# Mutating a minibinder against a bacterial glutathione-specific gamma-glutamylcyclotransferase

The target was a bacterial glutathione-specific gamma-glutamylcyclotransferase.

Target sequence: MSGRGDTPPDRASGPLVLDRETLAAGDFRRRLRAVAAGVELWSEERIRRSLSETLAARPEPGGDVWLFAYGSLIWNPIIRFSERRIALLRGYHRRFCLRTVLGRGCRERPGLMLGLDHGGSCRGVAFRLPAAIAEPELLLVWRREMVAGAYRPRWLRARTAEGPLTVLAFTIERRHERYCRDLAEEERVAMLATASGALGRAADYLFDTARHLAELGIPDHHLERLCEAVRAYQERLRDGPNADRR

Starting binder: MKDFGLKDLEDYEEYLRSLPPDEDVEDFLEYVRNFWEDSKPETEEELKEFRKEVDKWLEKFLKEYREKR

A model of the two together, with the target as the first chain:
């Protein structure tokens, strides 16, 4: 079966995988630094301090934590949870507004990540983390989400068919240097269509997110239109060079 | 884009409170407050930008709010 790789796999040298084991070992940050040298990342200490401060600000202490997912956490949650509910978060919308060179892009061709930006509404998934395991599970989420300091964790009200919930959501940090407030839509399409990095293609991140939302019965029409535009852009690239046009 | 003539957080709060009570109105008010806290507008240009963004979403909100009723 295996040839040169008969020795046990070394997590540091294998492909970058965004999963529970990588996040639990604290390996994700180190692996990101190795593939994107020179990018400023939060230390483990800062990550833990941010988590502690967020939990201290919790409006309803002591109970289960509901984590609001609007992007890849929907189809790759990495956490243990007891329940999930479809949730509507008002006042924020899902948007490709964060430039990245860390996973779904690289220095030469930066990609885009989803953020939860002010205004509108967003349907997503609220995952229930039992109180007894919430803090260790949330540390995994912080290692995943806060490594570049581009999000603001906040406690917000969301609505579900079973009633209102207080949820933890990672909204975009608008003061972050990689936040793209006024990116032209054609440029957004071009970036998503062409960027790739250690976690794979930016286009696949978009397609996977849109597909999973549709499968849950909560399609995001803006993402679906963006998928159409990105596919059309990619078809034009196969027919002729227009990747650098603006 | 509609200009609602609202100048600051207090104006938006007063306007929204003048609407018939509704959970959607309370959610929009919460959004305006959160955005104000995040923006902390201090200059005329920052206030103008805050109002431009909020008025955009307020117009959409009011359209949906009235169609629901």
């Amino acid at each position: 079966m295996s040839g040169r790789g008969d020795t046990p796999p070394d997590r540091a040298s294998g492909p970058l995988v965004l999963d529970r084991e990588t996040l639990a070992a604290g390996d994700f940050r180190r692996r990101l630094r190795a593939v994107a040298a020179g990018v400023e990342l939060w230390s483990e200490e800062r990550i833990r301090r941010s988590l502690s401060e967020t939990l201290a600000a919790r409006p309803e202490p002591g109970g289960d934590v509901w984590l609001f997912a609007y992007g890849s956490l929907i189809w790759n949650p990495i956490i243990r949870f007891s329940e999930r509910r479809i949730a509507l978060l008002r006042g924020y919308h899902r948007r490709f507004c964060l430039r990245t060179v860390l996973g779904r892009g690289c220095r030469e061709r930066p990609g885009l990540m989803l953020g939860l930006d002010h205004g509108g509404s967003c349907r997503g998934v609220a995952f229930r983390l039992p109180a007894a395991i919430a803090e260790p599970e949330l540390l995994l989420v912080w290692r995943r989400e806060m490594v570049a300091g581009a999000y603001r964790p906040r406690w917000l009200r969301a609505r579900t068919a079973e009633g209102p919930l207080t949820v933890l959501a990672f909204t975009i940090e608008r003061r972050h240097e990689r936040y793209c407030r006024d990116l032209a839509e054609e440029e957004r399409v071009a970036m998503l269509a062409t960027a790739s990095g250690a976690l794979g293609r930016a286009a696949d991140y978009l397609f996977d997110t849109a597909r999973h939302l549709a499968e849950l019965g909560i399609p995001d029409h803006h993402l679906e239109r963006l998928c159409e535009a990105v596919r059309a852009y990619q078809e034009r690239l196969r027919d002729g060079p227009n990747a650098d046009r603006r | 884009m509609k200009d609602f003539g609202l100048k600051d957080l207090e104006d938006y709060e007063e306007y929204l409170r003048s609407l018939p009570p509704d959970e959607d109105v309370e959610d929009f008010l919460e959004y305006v407050r959160n955005f104000w806290e995040d923006s902390k507008p201090e200059t005329e240009e920052e206030l103008k930008e805050f109002r431009k963004e909020v008025d955009k979403w307020l117009e959409k909100f009011l359209k949906e709010y009235r169609e629901k009723r």

All structures and changes in binding were computed, not measured.

## Trial 1: Phe35→Lys and Asp38→Asn

With Phe35→Lys and Asp38→Asn included, the binder was predicted to fall far below the starting design, the initial baseline. In the binder's second helix, Phe35 had rested against target His118 and Arg174, while Asp38 had hydrogen-bonded to His118 and formed salt bridges with target Arg152 and Arg154. The variant could not be placed reliably. Removing an acid and adding a base near arginines plausibly hurt, though neither mutation was tested alone.

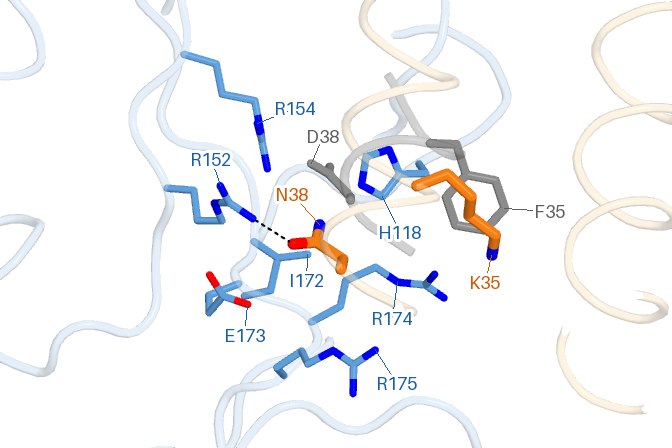
Phe35→Lys and Asp38→Asn near target His118, Arg152, Arg154 and Arg174, with old side chains gray, new ones orange and target residues blue. Here and below, any dashes link polar atoms that lie close in one sampled model; the text follows the consensus of the predictions, so the two can differ.

## Trial 2: Tyr31→Arg

The Tyr31→Arg variant was expected to bind far more weakly than the baseline. The ring of Tyr31, in helix 2, had lain against target Gly91, His118 and Gly119, and no dependable complex emerged with arginine. This glycine-lined patch probably preferred an uncharged partner.

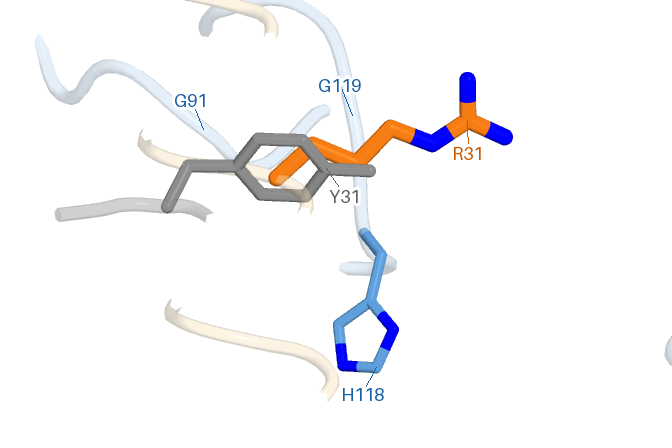
Tyr31→Arg beside target Gly91, His118 and Gly119.

## Trial 3: Glu30→Tyr and Asp38→Gln

Together, Glu30→Tyr and Asp38→Gln greatly impaired predicted binding, leaving the binder's placement uncertain. Glu30, also in helix 2, had only grazed target Arg157, so losing the salt-bridging charge of Asp38 seemed the likelier cause.

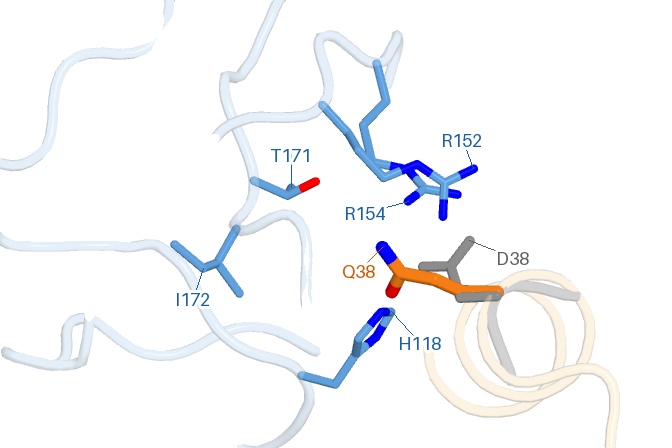
Asp38→Gln, overlaid on the baseline pose, near target His118, Arg152 and Arg154.

## Trial 4: Glu30→Asp and Asp38→Gln

As long as it carried Glu30→Asp and Asp38→Gln, the binder was predicted to trail the baseline by a wide margin. Position 30 kept its negative charge this time, yet the complex was again poorly defined, which strengthened the suspicion against Gln38.

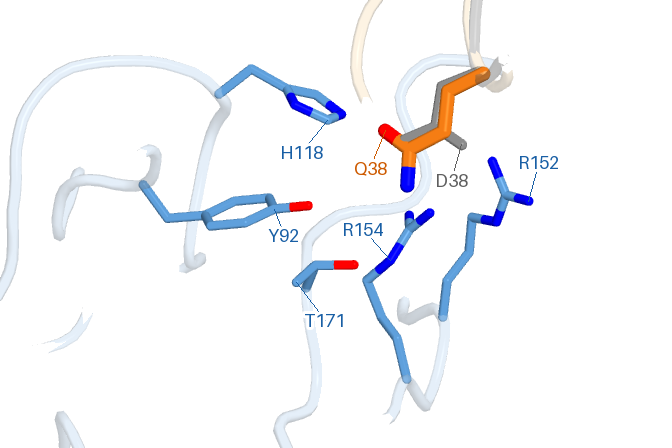
Asp38→Gln, superimposed on the baseline pose, with target Tyr92, His118, Arg152 and Arg154.

## Trial 5: Glu30→Tyr and Asp38→Met

The variant combining Glu30→Tyr and Asp38→Met was expected to bind much more weakly than the baseline. No trustworthy arrangement was found. Methionine offered nonpolar bulk, apparently no substitute for a carboxylate beside the target's arginines, although Tyr30 may have contributed.

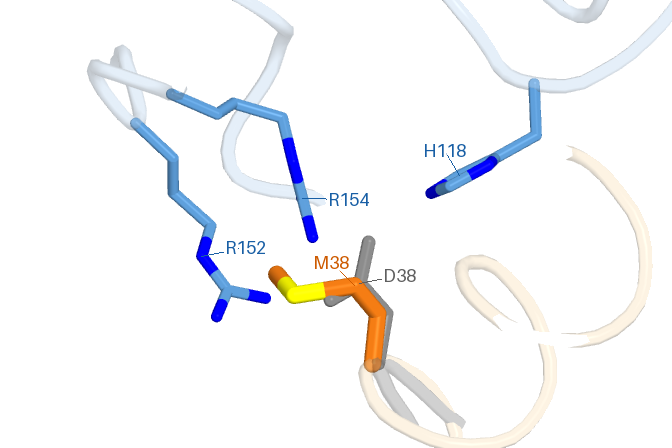
Asp38→Met, laid onto the baseline pose, beside target His118, Arg152 and Arg154.

## Trial 6: Asn34→Trp

Asn34→Trp probably impaired binding, according to the prediction. From helix 2, Asn34 had lightly brushed target Tyr92, His118, Arg154 and Leu156. Tryptophan may have been too large for that space, but the variant's placement was too uncertain to tell.

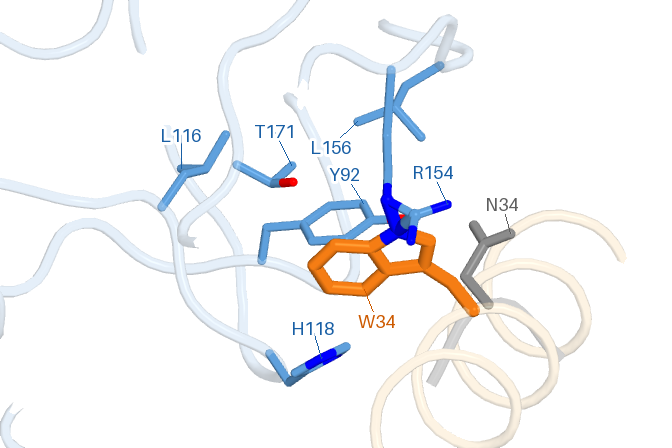
Asn34→Trp among target Tyr92, His118, Arg154 and Leu156.

## Trial 7: Glu30→Ser and Phe35→Leu

With Glu30→Ser and Phe35→Leu, the binder was predicted to outbind the baseline. Ser30 gave up a marginal contact with target Arg157, while Leu35 preserved the packing against target His118 and Arg174. Elsewhere, binder Asp27 lost its salt bridge to target Arg90, and binder Asp38 its packing against His118. Position 35 evidently did not require a ring, but the contacts did not explain the gain. Both mutations entered the baseline.

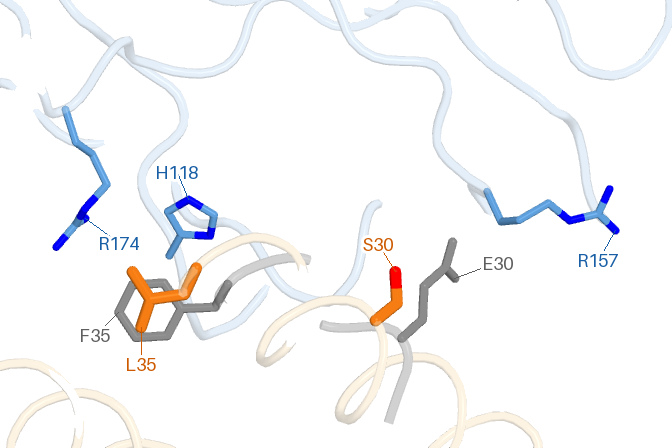
Glu30→Ser and Phe35→Leu with target His118, Arg157 and Arg174.

## Trial 8: Glu14→Lys and Ser39→Glu

The variant bearing Glu14→Lys and Ser39→Glu was expected to bind more tightly than the baseline. Position 14, in helix 1, made no lasting target contact in either form. In helix 2, Ser39 had scarcely reached target Arg174, whereas the longer, charged Glu39 formed salt bridges with both Arg174 and Arg181, the likelier source of the gain.

Binder Glu23 also gained a backbone hydrogen bond to target Arg159, and binder Asp38 repacked against His118, while Asn34 lost a hydrogen bond to target Arg154 and Leu35 its packing against Arg174. Both mutations were carried forward.

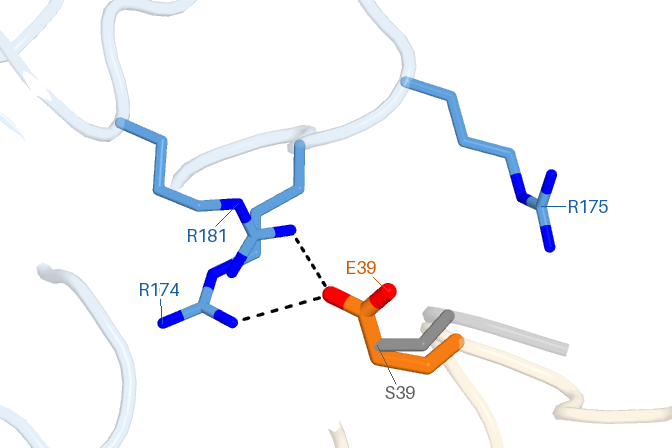
Ser39→Glu near target Arg174, Arg175 and Arg181.

## Trial 9: Glu23→Leu and Asp27→Gln

Glu23→Leu with Asp27→Gln severely impaired modelled binding. Both acids, early in helix 2, had formed salt bridges with target Arg157 and Arg159. Leu23 made no persistent contact, Gln27 only skimmed target Arg90 and Arg157, and binder Asp24 lost its bridges to Arg90 and Arg159. The acids appeared to hold this end of the helix as a group.

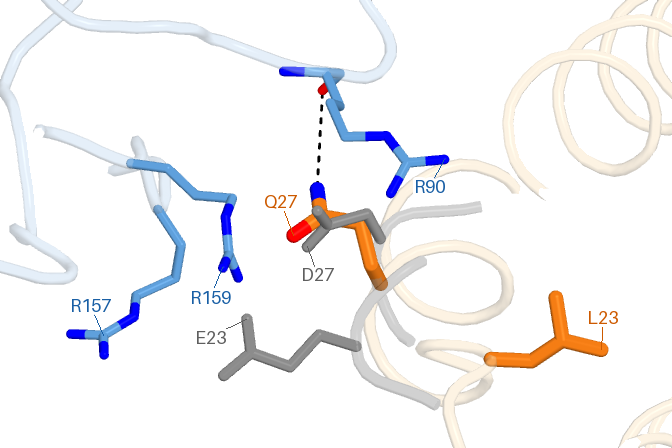
Glu23→Leu and Asp27→Gln with target Arg90, Arg157 and Arg159.

## Trial 10: Tyr31→Phe and Glu39→Gln

Carrying Tyr31→Phe and Glu39→Gln, the binder was predicted to underperform the baseline. Phe31, lacking the hydroxyl, still met target His118 and Gly119 but no longer Gly91. Neutral Gln39 retained only faint contact with target Arg174, Arg175 and Arg181. Either the lost packing or the lost salt bridges could have been responsible.

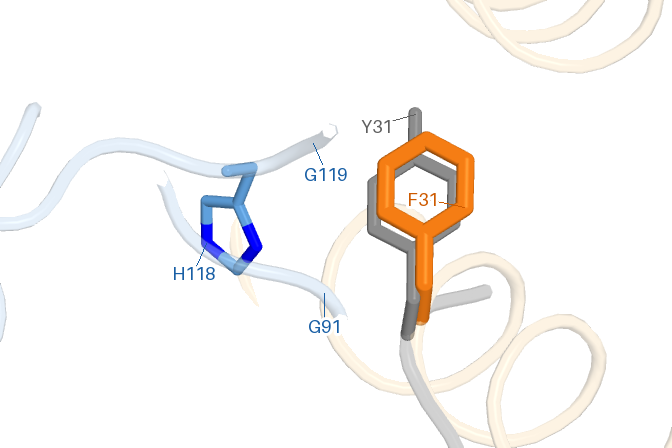
Tyr31→Phe beside target Gly91, His118 and Gly119.

## Trial 11: Asn34→Thr and Glu53→Phe

The variant with Asn34→Thr and Glu53→Phe was expected to bind far more weakly than the baseline. Asn34 had leaned on target Arg154, and Glu53, in helix 3, had paired with target Arg174 and Arg181. No reliable binding mode remained. Removing that charge may have hurt, as may putting a β-branched threonine into a helix.

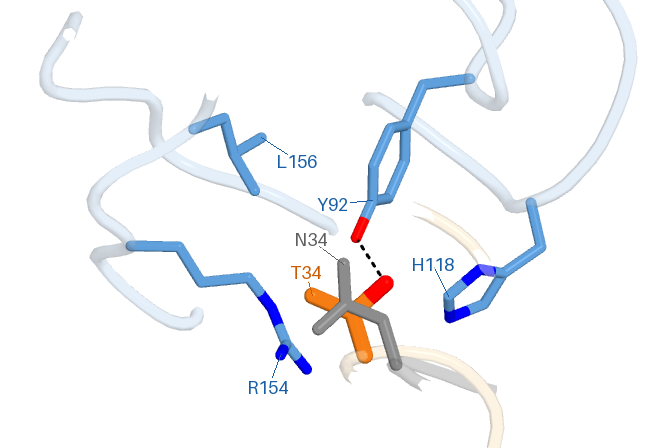
Asn34→Thr among target Tyr92, His118, Arg154 and Leu156.

## Trial 12: Tyr31→Met

Tyr31→Met improved predicted binding. Methionine kept contact with target Gly91 and His118 and exchanged Gly119 for Tyr92. Nearby, binder Leu35 gained a backbone hydrogen bond to His118 and again met target Arg174. A flexible, nonpolar chain perhaps let the helix settle better than a rigid ring did, without arginine's charge. Met31 joined the baseline.

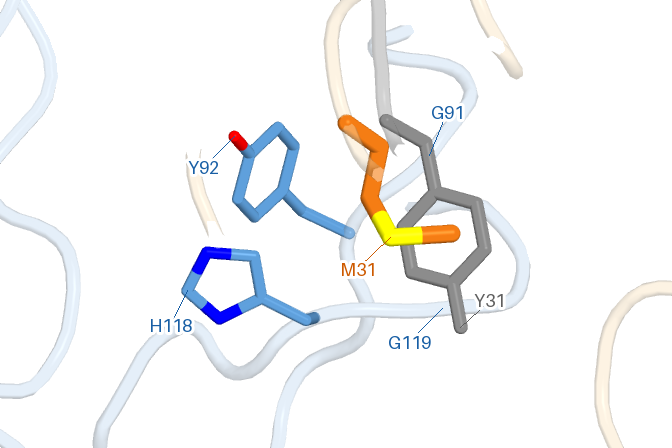
Tyr31→Met with target Gly91, Tyr92, His118 and Gly119.

## Trial 13: Asp27→Thr

As long as Asp27→Thr was included, the binder was predicted to fall short of the baseline. Thr27 still lay against target Arg90 but could not form salt bridges with Arg157 and Arg159, and binder Glu23 lost its backbone hydrogen bond to Arg157. Packing alone seemingly could not replace the charge.

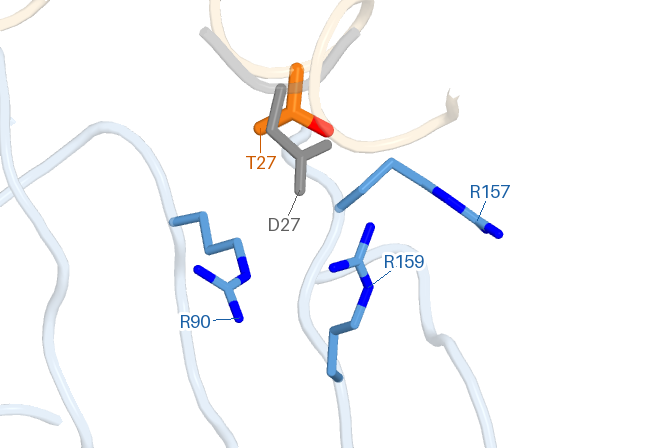
Asp27→Thr near target Arg90, Arg157 and Arg159.

## Trial 14: Met31→Tyr and Asn34→Glu

The variant pairing Met31→Tyr with Asn34→Glu was expected to bind much less tightly than the baseline. Tyr31 resumed its earlier contacts. Glu34 kept asparagine's hydrogen bond to target Tyr92 but lost the packing against Arg154 and formed no salt bridge. Target Arg157 also lost its bridges to binder Glu23 and Asp27 and its backbone hydrogen bond with Glu23. The drop exceeded the gain from Met31, suggesting that Glu34 carried its own cost.

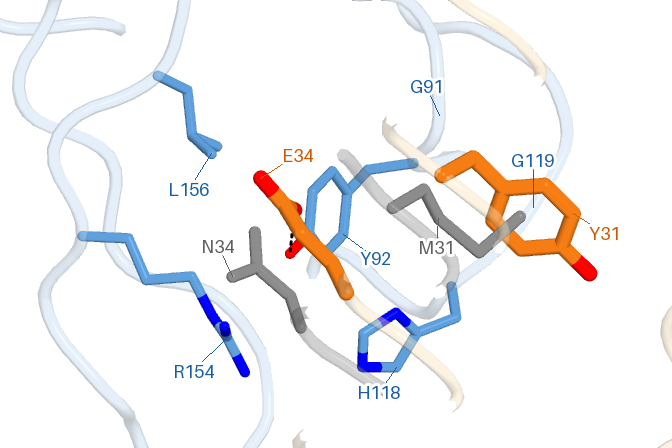
Met31→Tyr and Asn34→Glu with target Gly91, Tyr92, His118 and Arg154.

## Trial 15: Asp27→Tyr and Leu35→Tyr

Asp27→Tyr with Leu35→Tyr impaired computed binding. The binder adopted a different pose: Tyr27 hydrogen-bonded to target His93 and lay against His93, Arg95, Glu185 and His222, while Tyr35 met target Ser121. These contacts apparently did not repay the loss of the Asp27 salt bridges and the hold of Leu35 on target His118 and Arg174.

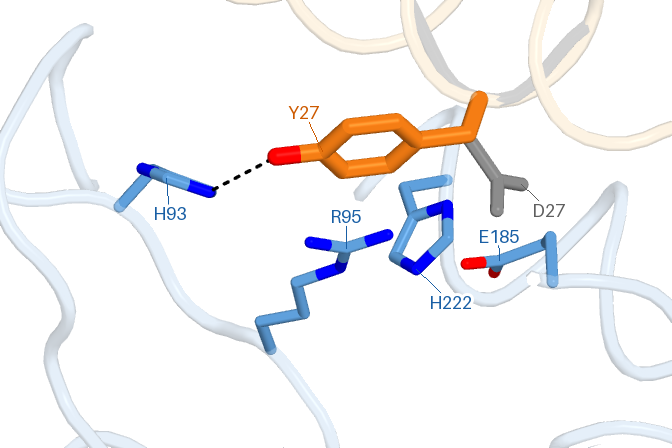
Asp27→Tyr, with the baseline binder laid onto the new pose, near target His93, Arg95, Glu185 and His222.

## Trial 16: Glu53→Asp

With Glu53→Asp, the binder was predicted to track the baseline closely. The shorter acid still paired with target Arg174 and Arg181, suggesting that charge mattered more than length. Hydrogen bonds from binder Glu23 to target Arg157, and from binder Leu35 and Asp38 to target His118, disappeared without evident cost. The baseline kept Glu53.

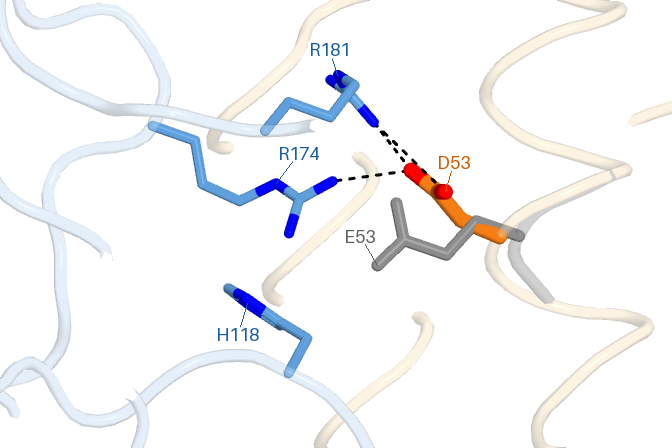
Glu53→Asp with target His118, Arg174 and Arg181.

## What the target wants from a binder

The best design, from trial 12, carried Glu14→Lys, Glu30→Ser, Tyr31→Met, Phe35→Leu and Ser39→Glu. It was predicted to bind far better than the start, through a confidently modelled interface.

Final binder: MKDFGLKDLEDYEKYLRSLPPDEDVEDFLSMVRNLWEDEKPETEEELKEFRKEVDKWLEKFLKEYREKR

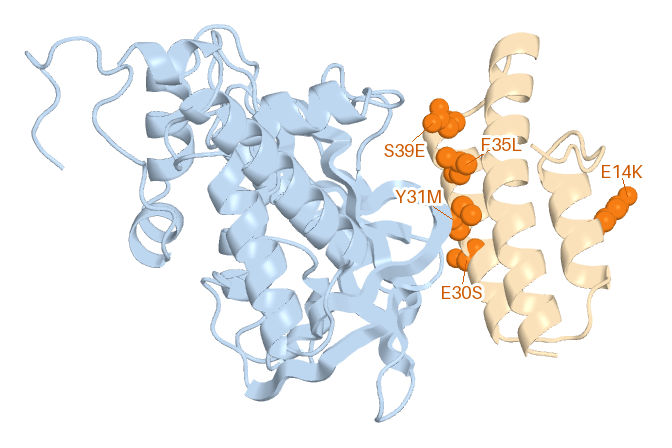
The final complex, with the target pale blue, the binder pale orange and the mutated side chains as orange spheres.

The predictions favored acids facing the target's arginines. Binder Glu23, Asp24, Asp27 and Glu64 served the patch of target Arg90, Arg157 and Arg159. Binder Asp38 paired with Arg152 and Arg154, and binder Glu39 and either acid at position 53 paired with Arg174 and Arg181.

Between these patches, they favored nonpolar packing around target Gly91 to His93 and His118 to Gly120, supplied by binder Met31, Leu35 and Trp57, the last never varied. At position 34, the small, neutral asparagine fared best.

The changes they disfavored, several seen only in pairs, were neutralizing interface acids, placing a base at position 31 or 35, introducing tyrosines at 27 and 35, and crowding or charging position 34.